Reviewing a minibinder against the ferritin-like metal-binding protein YciE

The starting design is an 84-residue minibinder that lays its first and third helices, along with a loop, against a mostly helical face of the bacterial protein YciE. The structures and binding effects described here are a prediction model's estimates, presumably sensible ones, and none has been measured.

Target sequence: MKLNNLNDLFVHELKDIYNAEKQITKALPKMMKEASSSQLKKAFEMHLSETEKQIERLEQVFDILGMKASGEKCKAMEGIIKEAQDMMSENADSDVMDAALIASAQRVEHYEIAGYGTLCTYAKQLGHKEILNLLHTTLEEEKATDLKLTDLAESKINVKAEHKGAK

Starting binder: GNDDDDDDDDSDEKMEEKIMLYWEVDLAIADIFSNLLLSPEKLDKAEKELDELLKKVDDESLKALIEIFKKKLKLAKKAYKKSQ

A model of the two together, with the target as the first chain:
Amino acid sequence: MKLNNLNDLFVHELKDIYNAEKQITKALPKMMKEASSSQLKKAFEMHLSETEKQIERLEQVFDILGMKASGEKCKAMEGIIKEAQDMMSENADSDVMDAALIASAQRVEHYEIAGYGTLCTYAKQLGHKEILNLLHTTLEEEKATDLKLTDLAESKINVKAEHKGAK
Amino acid sequence: GNDDDDDDDDSDEKMEEKIMLYWEVDLAIADIFSNLLLSPEKLDKAEKELDELLKKVDDESLKALIEIFKKKLKLAKKAYKKSQ
């Protein structure tokens, strides 16, 4: 990997997040099928729709740069998704599985917040104002999704704590 | 199942502990990088925060993730120096 300047690093991270978004679109349908809570299924459905729009937005970013949209395998997201798959294979109560799925989705969001935050910082330094606006829009969307998942997690955590206390 | 009372409680508790650890570490990383500033002081601070996180975890998956982000900071520091 040849990263000689900030622009090279920006493009590298852009390709990383592009691939990560593609991986997420493939993972969300299975997570949605595994979810028991209808609220969680709906959250994953909305998340998938948002992710598809975010991919289109990244393609717009590549177009502004005069580049073909392409990704490089995001090893971090691959690992996050593999661990989510491992959790889905565990023998667990449906409420515990929903909590695990929420947590897995939050891991996805936290990676994306870090990634888009980094990209925004680089775009700002490079003077890419239009690109910065596009990336910042996605960053705010990811933060909003994380907050929604936190609300669901707190609801599931509280219910689980009450059941364990009853034992 | 005939083992529900024993196995379910132990497995659920371990999964919940893992979930909380992941949440804490991932959120800390997200906070660092969503507020990242390109200056030597801020990049060094971010690296120190990642080093402190690394000391707190034994989970190999979390260690690998933290190392990925440490590499991103090293590359950012190198790119910053070349822009000077």

The binder's first helix runs along the target from V96 to A114, passing R107 and H110. Its loop rests near target T121 and Y122, and its third helix reaches across target E83, A76 and E13 to the N-terminal region. Each round mutates the template, meaning the best design so far.

Round 1 tries I19M/L65I. Binder I19 rests on target A100 and A103, and binder L65 on target A76. If the binder takes on this pair, its engagement with the target will likely be impaired. M19 adds target A99 and I65 adds target I80, but binder M15, Y22 and D26 each lose a contact. The new side chains may shift the first helix, though neither can be blamed alone.

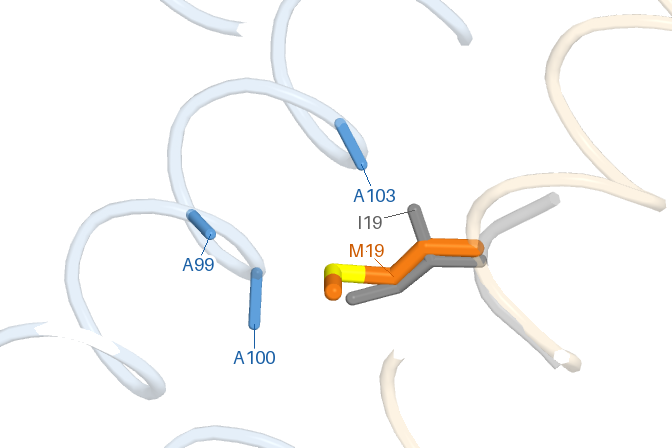
I19M beside target A99, A100 and A103, with the old side chain in gray, the new one in orange and target residues in blue. Only one of the repeated predictions is pictured each time, with dashes for its possible hydrogen bonds; some don't hold up in repeat predictions, and the text doesn't count them.

Round 2 makes L75I in the third helix, where the leucine lies against target L3 and L9. Versus the template, it is predicted to bind far worse. Isoleucine keeps both partners, while binder A79 loses target L6. That hardly explains so large a drop, although branching next to the backbone may suit this helical position poorly.

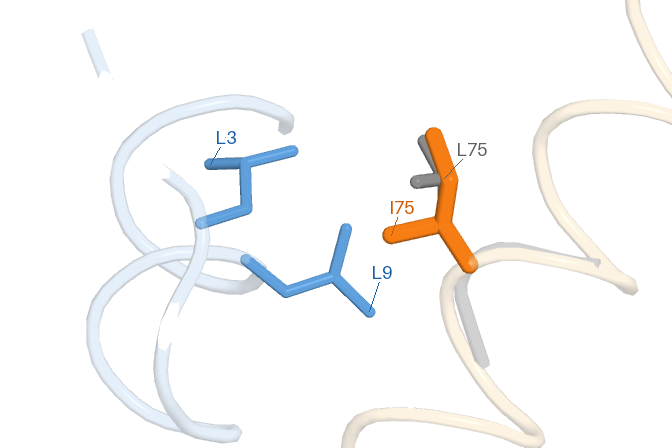
L75I with target L3 and L9.

Round 3 turns to D26T. The binder's aspartate touches target R107 and H110 and forms a salt bridge with the arginine. Predicted binding after D26T is stronger, and this design becomes the template. Threonine gives up the salt bridge but hydrogen-bonds to H110. The backbone of binder L27 now bonds to that histidine too, and binder W23 to target Q106, while binder M15 and Y22 shed some contacts. A small, neutral hydroxyl side chain seems to let the helix settle against H110.

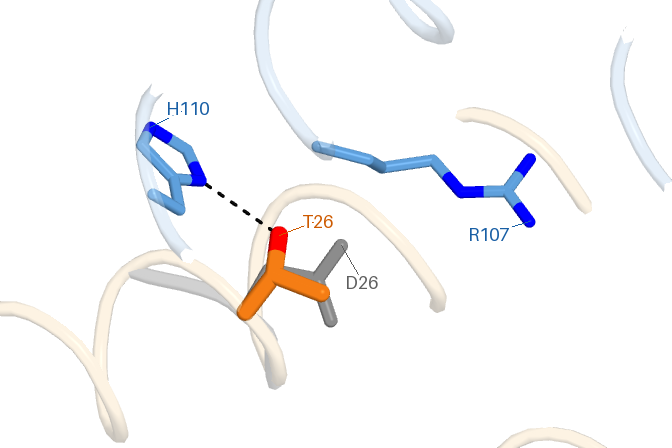
D26T with target R107 and H110.

Round 4 tests M15W/L65W. In the new template, binder M15 sits on target M87 and V96, while binder L65 only grazes target A76 and Y111. With both tryptophans, the binder likely ranks alongside the template, which is retained. W15 lies on target V96 and A99, and W65 on target I80, R107 and Y111, but binder E16, I19 and T26 each lose a contact. There appears to be room for large rings, with gains and losses perhaps cancelling.

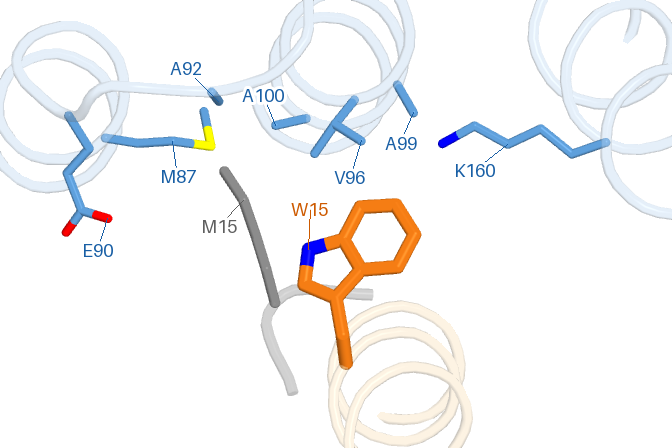
M15W among target M87, E90, A92, V96, A99, A100 and K160.

Round 5 makes T26S, removing a methyl group from the residue that touches target R107 and bonds to target H110. No net effect on binding is expected, so threonine stays. Serine keeps those contacts and the hydrogen bond, suggesting that the hydroxyl matters more than the methyl.

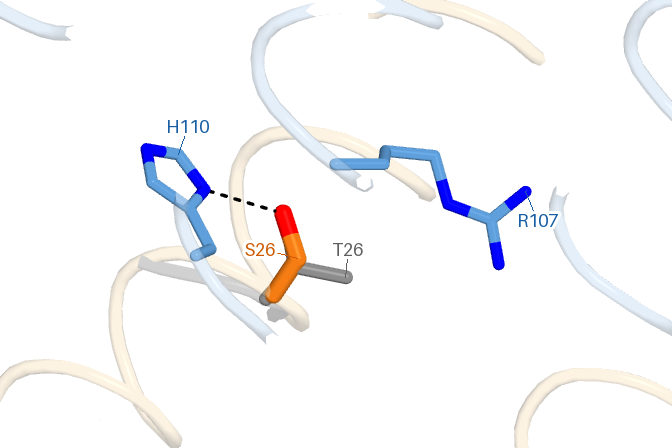
T26S with target R107 and H110.

Round 6 combines T26H/L38N, replacing the threonine bonded to target H110 and the loop leucine nestled among target L6, T121, Y122 and Q125. If the binder adopts both, its engagement will likely be severely impaired. The model cannot place it reliably, so there are no new contacts to read. Histidine could crowd its site, and asparagine could be too polar for the leucine's patch, but the pair does not separate these possibilities.

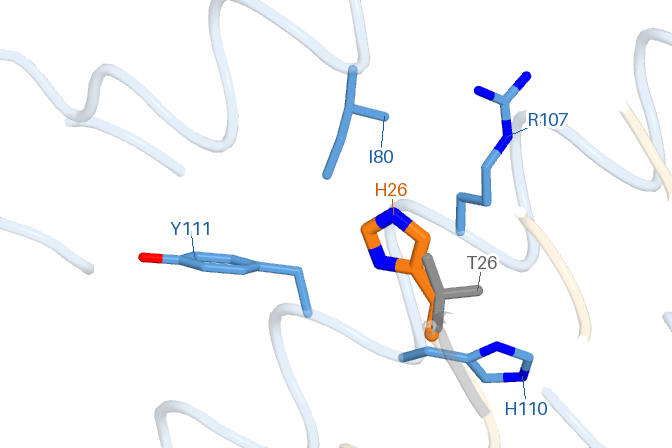
T26H with target I80, R107, H110 and Y111.

Round 7 tries F69I, at a binder ring that rests on target Y111 and A114. Against the template, the mutant is predicted to bind much worse. Again no dependable bound arrangement emerges. Since this is a single mutation, the phenylalanine itself looks important, probably because its broad, flat ring fills a space that a shorter, branched chain cannot.

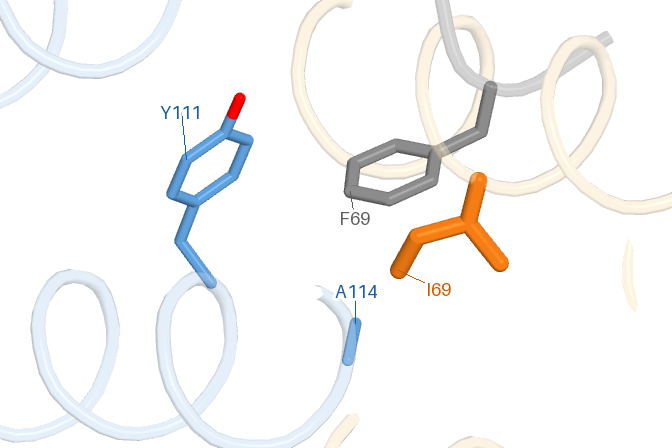
F69I with target Y111 and A114.

Round 8 makes K82R near the binder's C-terminus, where the lysine touches target N4. Modelled binding after K82R is about the same, and the template stands. Arginine hydrogen-bonds to the backbone of N4, while binder E16 slips off target K160. A bond at this edge probably earns little because water competes for it.

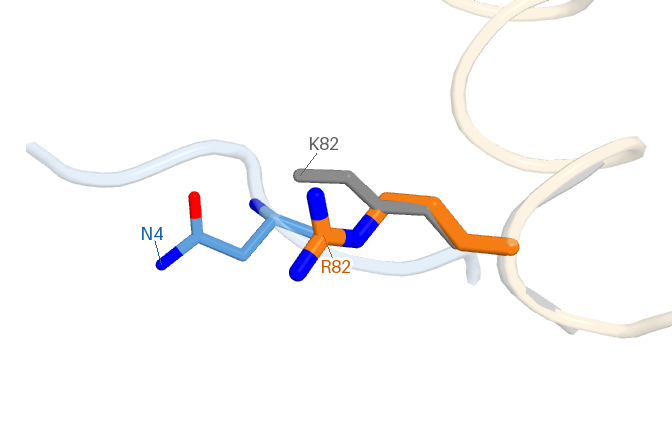
K82R with target N4.

Round 9 tests T26N, again at the threonine that touches target R107 and bonds to target H110. With asparagine, the binder likely ranks far below the template. N26 touches both residues but makes no hydrogen bond to H110. Binder M15 also loses target M87, and binder S61 its bond to target E83. Taken with the aspartate and serine results, this suggests that the site favors a short hydroxyl over polarity in general.

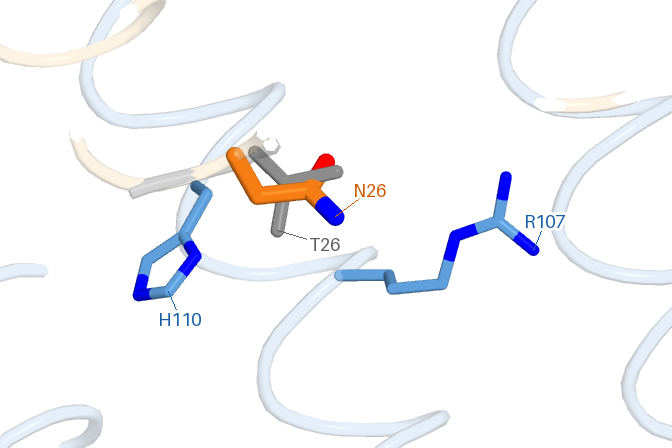
T26N with target R107 and H110.

In round 10 the binder is changed by L27A/K82A. Its L27 meets target H110 through both side chain and backbone, and its K82 touches target N4. The predicted result is no net effect, and neither mutation is kept. A27 loses the side-chain contact but preserves the backbone hydrogen bond, and A82 only brushes N4. Both original side chains appear dispensable.

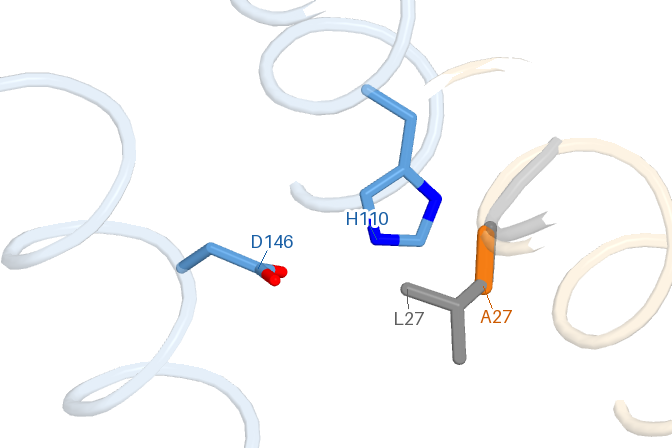
L27A with target H110 and D146.

Round 11 tries E13T at the binder's own E13, which has only a glancing contact with target K164. If the binder takes this on, its engagement will likely be preserved, leaving the template as it is. Threonine finds no lasting partner, and binder E16 loses target K160. This end of the helix probably contributes little.

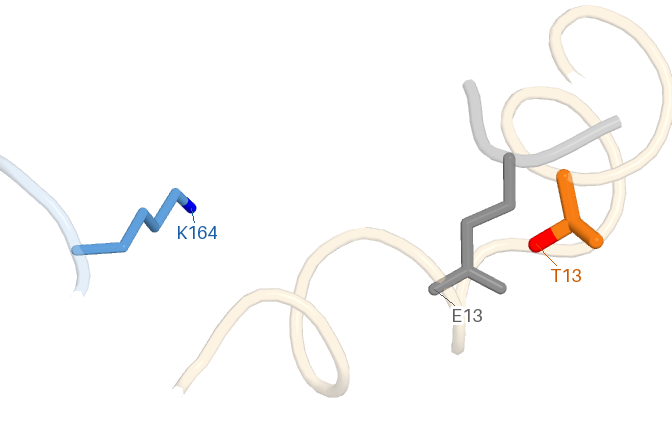
Binder mutation E13T with target K164.

Round 12 makes K18Y, replacing a binder lysine that forms a salt bridge with target E83. Versus the template, it is expected to bind about equally well, and it is not carried forward. Tyrosine hydrogen-bonds to the same glutamate, while binder S61 loses its packing there. One polar interaction seems to substitute for another.

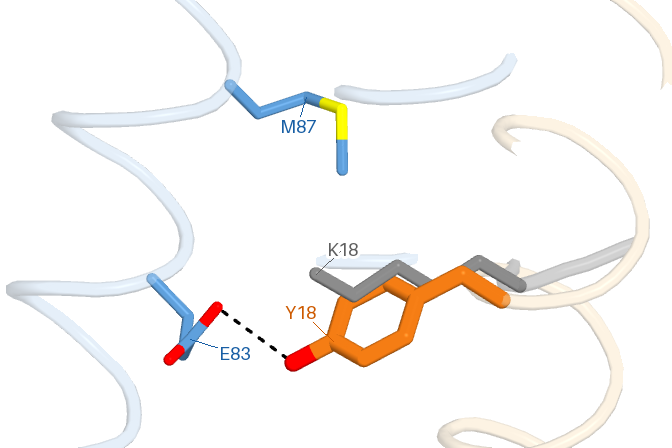
K18Y with target E83 and M87.

Round 13 pairs L38V/K72R. Binder L38 contacts target L6, T121, Y122 and Q125, and binder K72 forms a salt bridge with target E13. Computed binding after these mutations is much weaker. Arginine keeps that bridge, adds one to target D16 and bonds to target Y111, whereas valine loses L6 and T121. The shortened loop residue is the more obvious suspect, as round 6 also replaced L38, but neither round isolates it.

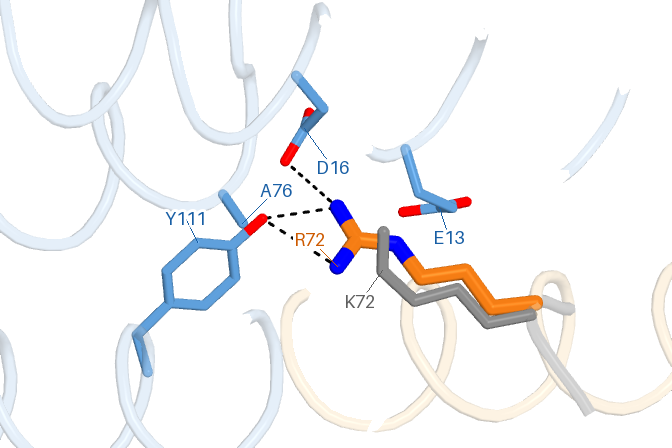
K72R with target E13, D16, A76 and Y111.

Round 14 tests I19K/I68T. Binder I19 covers target A100 and A103, and binder I68 covers target A76. With this pair, the binder likely ranks below the template. Neither new residue holds a steady contact, and binder M15, E16 and W23 lose interactions, although binder L65 gains target Y111. The target's alanines offer small nonpolar surfaces, which plausibly reward neither a charge nor a hydroxyl.

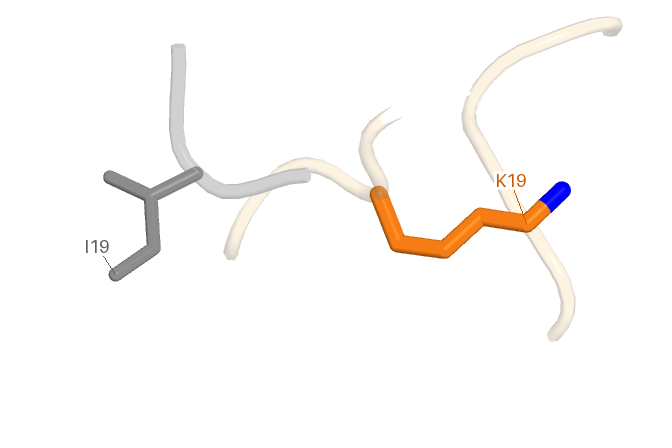
I19K, with the old binder overlaid on the new pose and no target residue near enough to draw.

In round 15 the binder is changed by L65Y/A79L. Its L65 skims target A76 and Y111, and its A79 touches target L6. Binding is predicted to be enhanced, and this design becomes the template. Y65 settles against Y111, and L79 trades L6 for target L3, N4, N5 and L9, while binder E16, W23 and T26 each give up an interaction. Fuller packing along the third helix probably outweighs those losses, though the credit cannot be divided between the mutations.

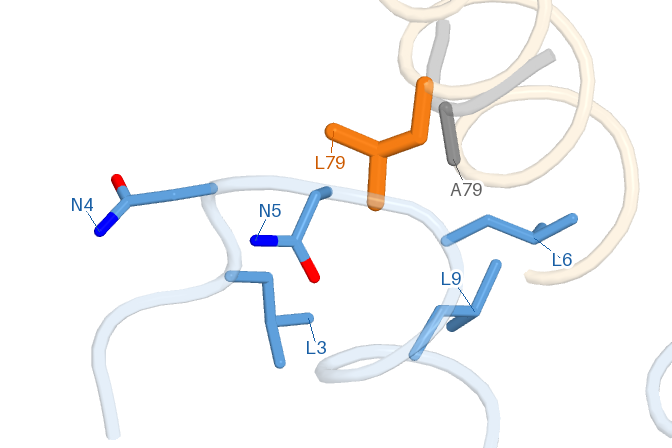
A79L with target L3, N4, N5, L6 and L9.

Round 16 tries A30K/L36K. Binder A30 sits against target H110 and I113, and the backbone of binder L36 hydrogen-bonds to target T121. If the binder takes on both lysines, its engagement will likely be greatly impaired. K30 keeps its neighbors and gains a salt bridge to target D146, and binder Y22, W23 and T26 gain contacts, but K36 has no stable hold on the target. A dislodged loop or a charge crowded into the alanine's place could each account for the drop.

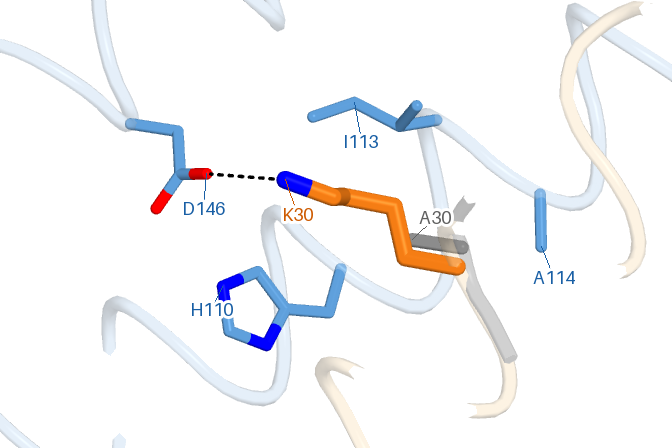
A30K with target H110, I113, A114 and D146.

The best design overall is the round 15 template, carrying D26T/L65Y/A79L. It is predicted to bind better than the starting design, and its interface is modelled with confidence.

Final binder: GNDDDDDDDDSDEKMEEKIMLYWEVTLAIADIFSNLLLSPEKLDKAEKELDELLKKVDDESLKAYIEIFKKKLKLAKKLYKKSQ

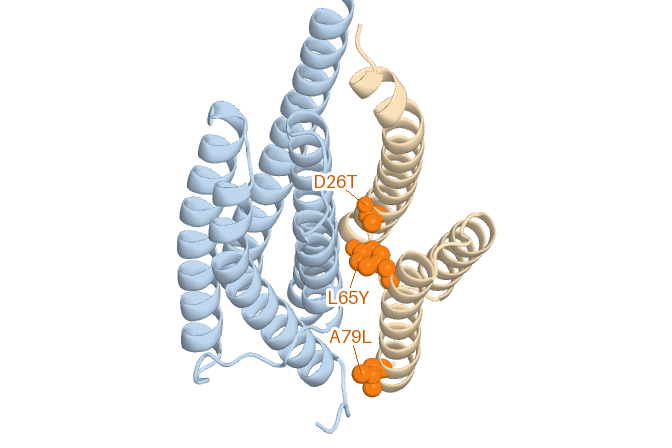
The whole final complex, with the target in pale blue, the binder in pale orange and side chains that differ from the start as orange spheres.

The predictions favor a binder with threonine or serine at position 26, bonding to target H110 alongside the backbone of binder residue 27. On the third helix, they favor phenylalanine at 69 against target Y111 and A114, and leucine at 75 against target L3 and L9. Tyrosine at 65 and leucine at 79 together appear to extend that packing. Paired mutations argue more tentatively for keeping the binder's I19 and I68 over the target's alanines, its small A30, and the loop leucines L36 and L38 near target T121.

The clearest things to avoid in the binder are asparagine at 26 and isoleucine at 69 or 75. Its positions 13, 18, 27 and 82 tolerate the substitutions tried, with no predicted gain. Added salt bridges do not rescue designs that also lose contacts in the loop, so the predictions favor preserving close nonpolar fit and the hydrogen bonds to target H110 ahead of adding charge.